# Side-chain changes in a minibinder against tubulin-specific chaperone A

An acidic helical surface poses a problem for a binder: charged groups are costly to remove from water unless they find partners, and nonpolar footholds can be scarce. The site considered here, on tubulin-specific chaperone A from Helotiales, is rich in carboxylates, with an arginine, a tyrosine and small nonpolar residues among them. All structures and outcomes below are computational predictions, and none has been checked by experiment.

Target sequence (possibly a single domain): MSFSSRASESPVHCPLRAPISTRHTTIPTRSPRALHRLYSEKSSADGLIESIQDQYAVARDEFEIASEETERQTAYAQADRNAAREELNKLKGMYDEALEGENGEEIQMRVGNRIRELDHAVQALEELAKRGD

Starting 65-residue minibinder: QIMRLLSRDVEEIIAHPRRYTIAKLQRDIKFSEGLLEEYRHDPEAYAMLLRTRDIKIRMLRRAQA

Modelled complex:
Amino acid sequence: MSFSSRASESPVHCPLRAPISTRHTTIPTRSPRALHRLYSEKSSADGLIESIQDQYAVARDEFEIASEETERQTAYAQADRNAAREELNKLKGMYDEALEGENGEEIQMRVGNRIRELDHAVQALEELAKRGD
Amino acid sequence: QIMRLLSRDVEEIIAHPRRYTIAKLQRDIKFSEGLLEEYRHDPEAYAMLLRTRDIKIRMLRRAQA
Repeated sequence: MSFSSRASESPVHCPLRAPISTRHTTIPTRSPRALHRLYSEKSSADGLIESIQDQYAVARDEFEIASEETERQTAYAQADRNAAREELNKLKGMYDEALEGENGEEIQMRVGNRIRELDHAVQALEELAKRGD
Repeated sequence: QIMRLLSRDVEEIIAHPRRYTIAKLQRDIKFSEGLLEEYRHDPEAYAMLLRTRDIKIRMLRRAQA
């Protein structure tokens, strides 16, 4: 029997999608003083992530609207592209601010890729519109 | 022409109602109002701009109620 094969020396470096230990890692703190407050309930990263995800959904919805109008070359397309850019800029501002806080690495891991992907998609849509105009 | 664009508005609203969020409705209403001046000397286009704007205003009222 080889426990080496089952013992996972899995370091705690990113338990999944919610990096900062959504699990015991926060709890070893039976450490005395710890904590009356929060540690317990939910991390401040979770609140920031929820806000960022809400704004991401808004920006993504606007991108989808703008993409459809641009593909169909409607008169609304430019205004819709402007709206998508505006919501993306709000999202990037929220993200940049969150990166400066104490949870920046967790924020980057949980939402950074999708924000970069949306940013690239909006840029590509803007470039497509310039060539079709 | 603008008439073809506007007639597509009604078709799109029926086919894809979820696209017409409060934000999209407000944006489209403002867009249509901006075009009224440009088409003020084209009675057919002007009437259609008013009609599509009014449809979106009613949708907006319902979404905000």

The starting binder, which is the initial lead, meets target Arg72, Ala75 and Tyr76 with helix 1 and target Glu68 with the following loop. Helix 2 spans the target from Glu62 to Ala83, and helix 3 reaches Tyr76. All changes are made in the binder, and each candidate is compared with the current lead.

## R8F/K24R/F31Q

R8F/K24R/F31Q ranks far lower than the starting design. No reliable complex is obtained, so only the old contacts offer clues. Binder Arg8 lies near the like-charged target Arg72, Lys24 pairs with target Asp80, and Phe31 rests against target Ala75 and Tyr76. Arginine preserves the charge at position 24, whereas glutamine removes an aromatic face, a plausible cost.

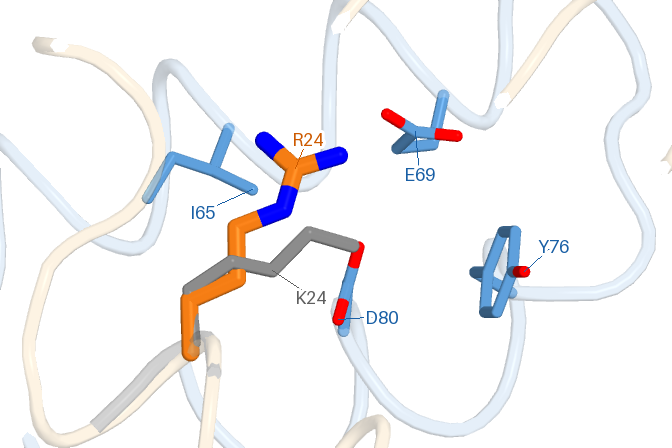
K24R overlaid on the earlier pose near target Ile65, Tyr76 and Asp80, with the old side chain gray, the new one orange and target residues blue. Here and below, any dashes link polar atoms that lie close in one sampled model; the description keeps to bonds found in a majority of the models.

## L5R/E12Q/F31E

Predicted affinity decreases sharply with L5R/E12Q/F31E, and the binding mode becomes uncertain. Charges replace binder Leu5 and Phe31, both nonpolar neighbors of target Ala75, while Gln12 cannot reproduce the salt bridge from Glu12 to target Arg72. Any of these could contribute.

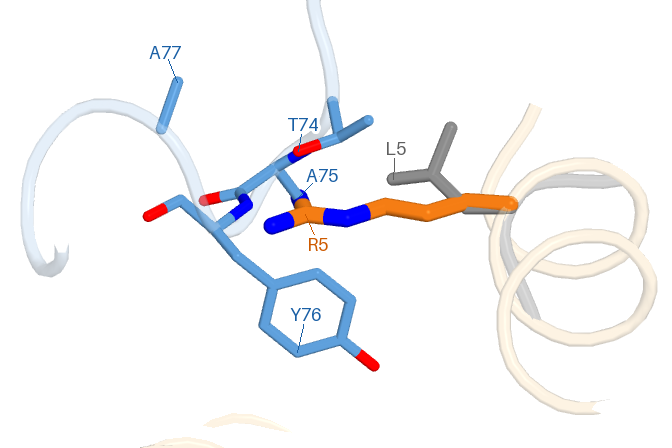
L5R superimposed on the earlier pose beside target Thr74, Ala75 and Tyr76.

## L5H/R27Y/D28F

L5H/R27Y/D28F underperforms badly in silico and has no dependable pose. Tyrosine lacks the charge with which binder Arg27 bridges target Glu62 and Asp80. Rings also replace Leu5, beside target Ala75, and Asp28, beside target Tyr76, and may crowd the interface.

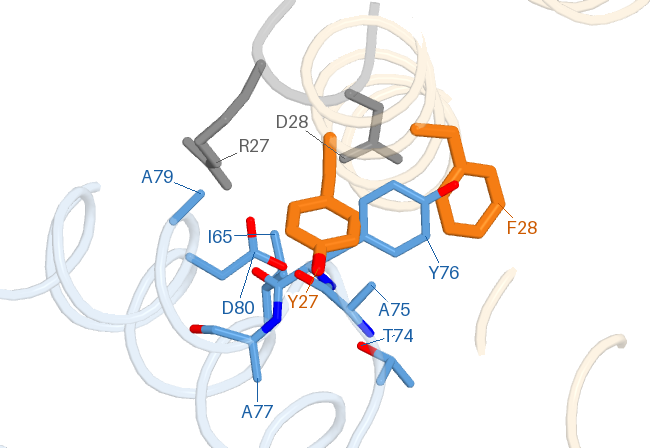
R27Y and D28F placed on the earlier pose near target Tyr76, Ala79 and Asp80.

## E12S/T52I

E12S/T52I is predicted to impair binding severely. Binder Ser12 gives up the salt bridge to target Arg72 and only grazes that residue and Glu69. Ile52 brushes target Tyr76, which loses its hydrogen bonds from binder Asp9 and Lys56, and Asp9 now lies near the like-charged target Glu69. Little appears to compensate for the lost polar contacts.

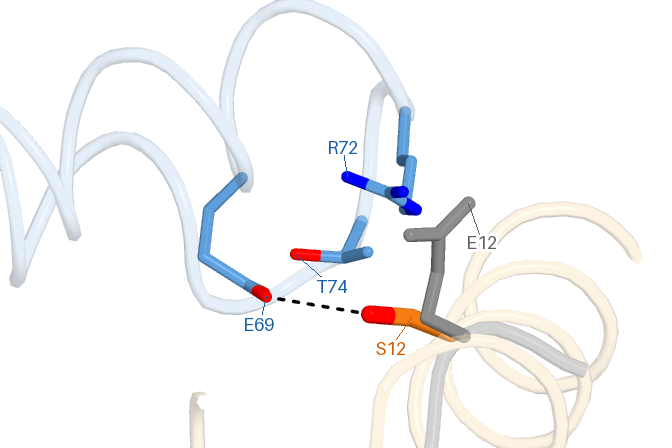
E12S near target Glu69, Arg72 and Thr74, with the old binder laid onto the new pose.

## R19K/R27L/D28T

With R19K/R27L/D28T, predicted affinity is much lower, and the binder cannot be placed with confidence. Lysine could in principle keep the salt bridge from binder Arg19 to target Glu68, and threonine removes a charge near target Asp80. Leu27, however, cannot pair with target Glu62 or Asp80, making it the likeliest liability.

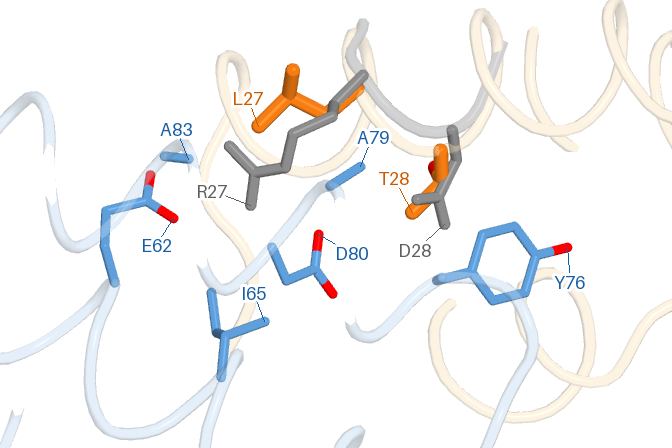
R27L and D28T overlaid on the earlier pose near target Glu62, Tyr76 and Asp80.

## L5Y/R19K/R27E

The L5Y/R19K/R27E candidate ranks well below the current lead, without a trustworthy complex. Binder Glu27 would face target Glu62 and Asp80, presumably turning attraction into repulsion. The effects of a bulkier residue beside target Ala75 and of Lys19 cannot be separated from this.

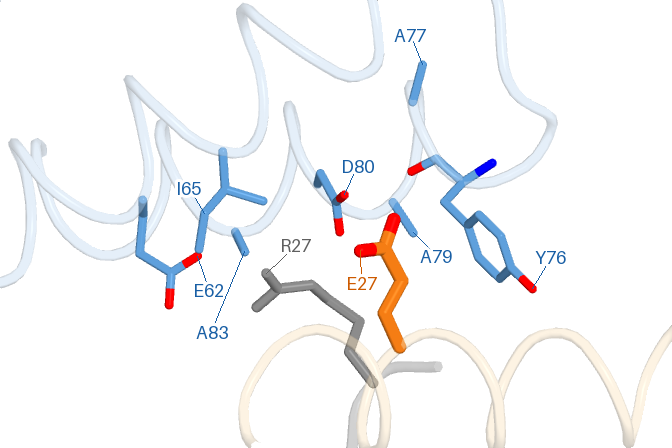
R27E set on the earlier pose near target Glu62, Asp80 and Ala83.

## L5I/E12L/F31N

L5I/E12L/F31N causes a large decrease in predicted affinity. Binder Ile5 touches target Thr74 and Ala75, Leu12 lies against target Glu68, Glu69 and Arg72 without a salt bridge, and Asn31 keeps only target Tyr76. Binder His16 gains a hydrogen bond to Glu68 and Leu35 reaches Tyr76, but Asp9 and Lys56 lose their bonds to that tyrosine. Leucine among charged groups and the missing ring at position 31 may outweigh the gains.

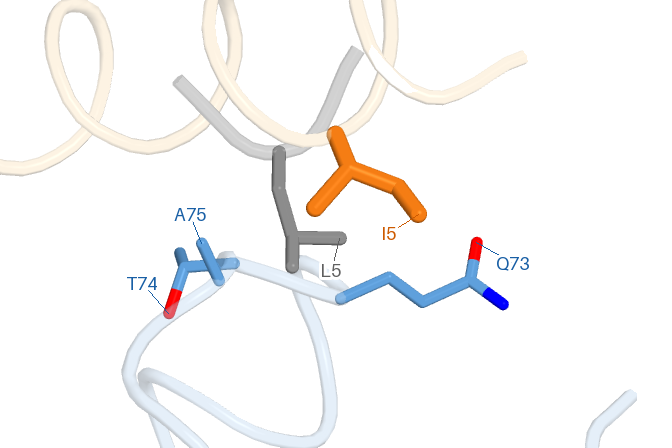
L5I beside target Gln73, Thr74 and Ala75, with the old binder fitted to the new pose.

## E12Q/R27H/D28M

E12Q/R27H/D28M is predicted to impair binding greatly, leaving the pose unresolved. Neutral glutamine replaces the binder's partner for target Arg72, and methionine lengthens the side chain beside target Tyr76. Histidine, shorter than arginine and mostly uncharged, probably cannot bridge target Glu62 and Asp80.

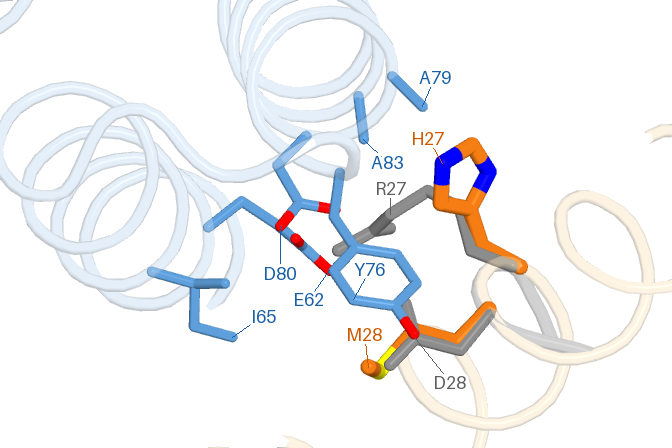
R27H and D28M superimposed on the earlier pose near target Glu62, Tyr76 and Asp80.

## R8K/K56E

R8K/K56E also ranks far lower and yields no reliable complex. Position 8 stays positive near target Arg72, while glutamate replaces binder Lys56, a hydrogen-bond donor to target Tyr76. Added negative charge may be unwelcome here, but the old contacts do not clearly explain so large a drop.

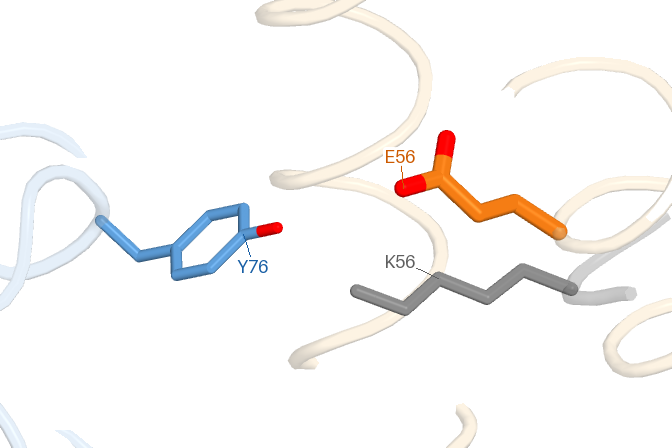
K56E overlaid on the earlier pose beside target Tyr76.

## L5A/R19F/G34K

L5A/R19F/G34K outperforms the starting design in silico and becomes the current lead. Binder Phe19 trades the salt bridge with target Glu68 for packing against Ile65 and Glu68, and removes a positive charge near target Arg72, which now pairs with binder Glu11. Ala5 fits against target Thr74 and Ala75. Lys34 makes no persistent contact, though replacing glycine may steady helix 2.

There are costs: binder Asp9 and Glu12 sit near target carboxylates, Phe31 leaves Ala75, and Asp9 and Lys56 lose their hydrogen bonds to Tyr76. Those bonds are thus apparently dispensable, although no single change can be credited with the gain.

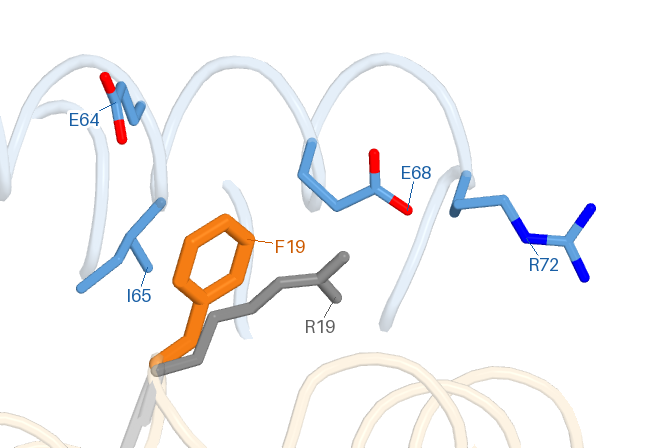
R19F among target Glu64, Ile65, Glu68 and Arg72.

## S7N/T52I/K56F

Adding S7N/T52I/K56F lowers predicted affinity drastically, and no convincing pose remains. In the current lead, binder Ser7 has no stable target contact, and Thr52 and Lys56 only skim target Tyr76. Such marginal contacts do not account for the result.

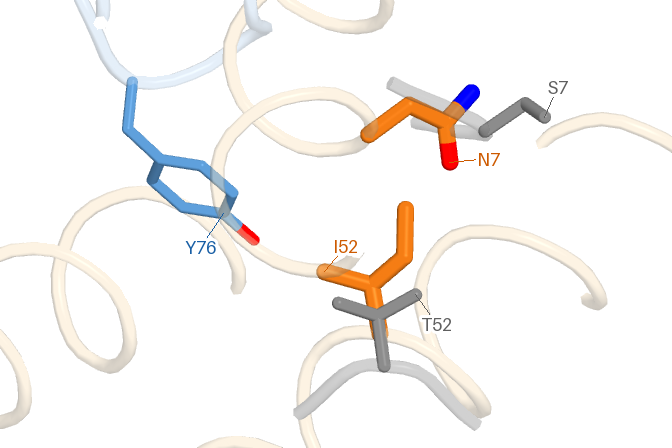
S7N and T52I laid onto the earlier pose, with target Tyr76 shown.

## A15E/R58E

Predicted affinity increases with A15E/R58E, and both changes are carried forward. Binder Ala15 had no lasting contact, whereas Glu15 forms a salt bridge with target Arg72. Position 58 stays off the interface, so the new pairing is the likelier cause, though it is not isolated. Binder Lys24 loses its packing against target Asp80, as does Arg27 against Ala79.

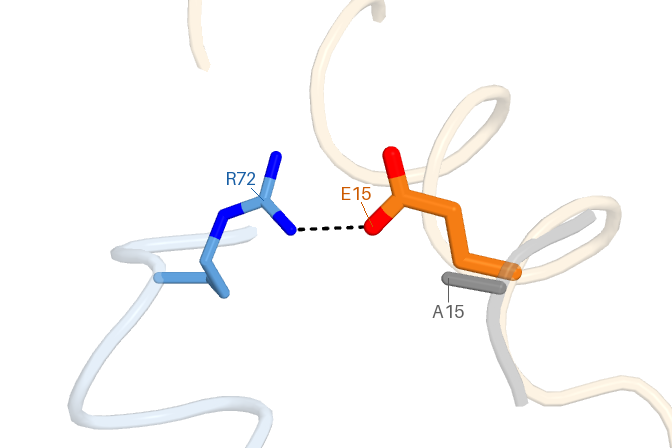
A15E beside target Arg72.

## E12S/L49I/T52I

E12S/L49I/T52I ranks higher and takes over as the current lead. Binder Glu12 paired with target Arg72 but lay close to Glu68 and Glu69; Ser12 removes that charge and hydrogen-bonds to Glu69. Ile52 now sits firmly against target Tyr76, which position 49 still only brushes. Binder Arg8 gains contact with target Arg72, and Asp9 with Thr74 and the Ala75 backbone, while Ala5 leaves Thr74 and Tyr20 loses a hydrogen bond to Glu69.

E12S/T52I fared far worse in the starting design. Glu11 and Glu15 now engage Arg72, which may make Glu12 expendable, although L49I and the other inherited changes could also matter.

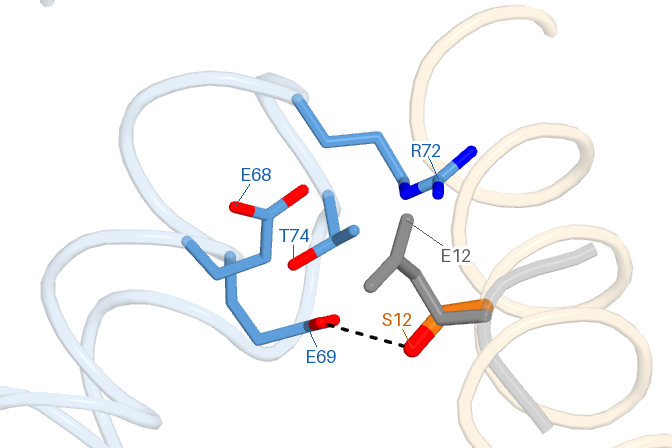
E12S among target Glu68, Glu69, Arg72 and Thr74.

## L6H/D28N

L6H/D28N underperforms by a wide margin in silico, with no well-defined complex. Polar histidine replaces binder Leu6 against target Ala75. Asparagine should ease the repulsion between binder Asp28 and target Asp80, so either Leu6 is important or Asp28 contributes more than its contacts suggest.

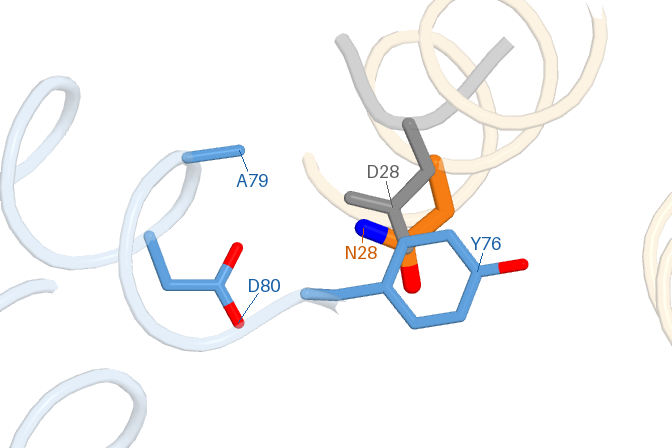
D28N near target Tyr76, Ala79 and Asp80.

## H16Q/R27W/D28W

For H16Q/R27W/D28W, predicted affinity is far lower and the placement is unreliable. The changes replace binder His16, which hydrogen-bonds to target Glu68 and Arg72, and again remove the Arg27 salt bridges. Adjacent tryptophans may also be too large for the space near target Tyr76 and Asp80.

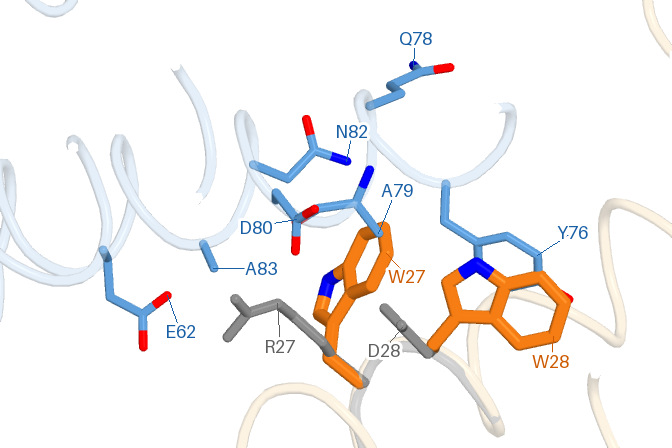
R27W and D28W overlaid on the earlier pose near target Glu62, Tyr76 and Asp80.

## D28L/F31I/I52V

D28L/F31I/I52V is predicted to impair binding substantially, and no credible pose emerges. All three binder positions touch target Tyr76, and Phe31 also covers Gln78 and Ala79. Each replacement is nonpolar, which suggests that shape matters around this ring as well as hydrophobicity.

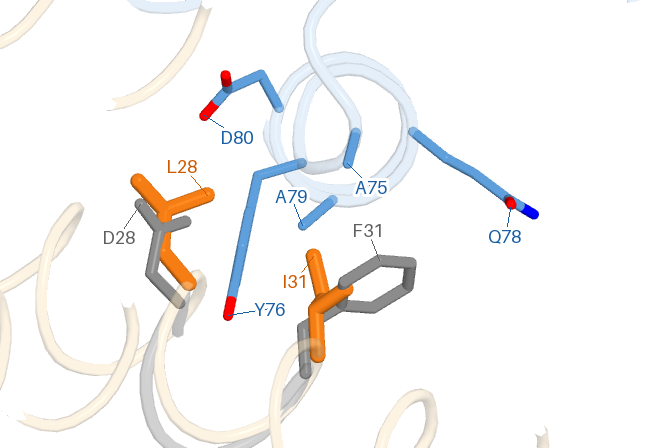
F31I and D28L superimposed on the earlier pose near target Tyr76, Gln78, Ala79 and Asp80.

## Final design and site preferences

The best design carries L5A/E12S/A15E/R19F/G34K/L49I/T52I/R58E. It ranks far higher than the starting design, and its interface is predicted with confidence.

Final sequence: QIMRALSRDVESIIEHPRFYTIAKLQRDIKFSEKLLEEYRHDPEAYAMILRIRDIKIEMLRRAQA

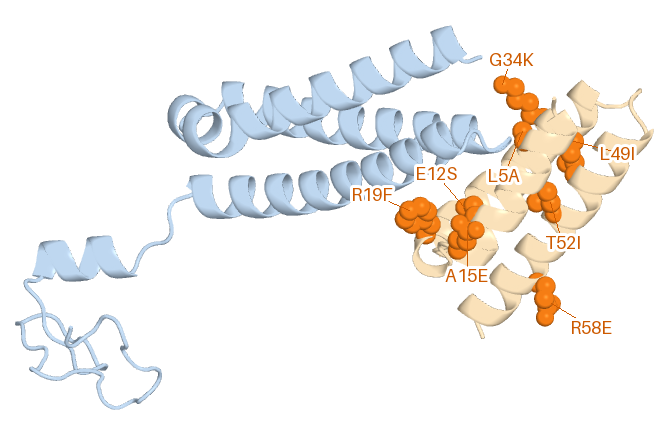
The final complex, with the target pale blue, the binder pale orange and side chains that differ from the start as orange spheres.

Because changes came in groups, the preferences at individual positions are inferences. The predictions favor matching charges locally: binder Lys24 and Arg27 for target Asp80, with Arg27 also reaching Glu62, and binder Glu11 and Glu15 for target Arg72. With those glutamates present, a small neutral hydrogen-bonding residue suits position 12, facing target Glu69, while binder His16 links Glu68 and Arg72.

The favored nonpolar contacts are binder Phe19 against target Ile65, Ala5 and Leu6 against target Ala75, and Phe31, Leu35 and Ile52 around target Tyr76. Binder Ser32 hydrogen-bonds to that tyrosine, and Asp9 to the backbone of Ala75 and Tyr76.

The predictions argue against removing the positive charge at position 27, the ring at position 31 or Asp28, despite its proximity to target Asp80: every candidate that did so ranks far lower. They likewise disfavor bulky or charged replacements at position 5, and removing Glu12 before target Arg72 has another acidic partner.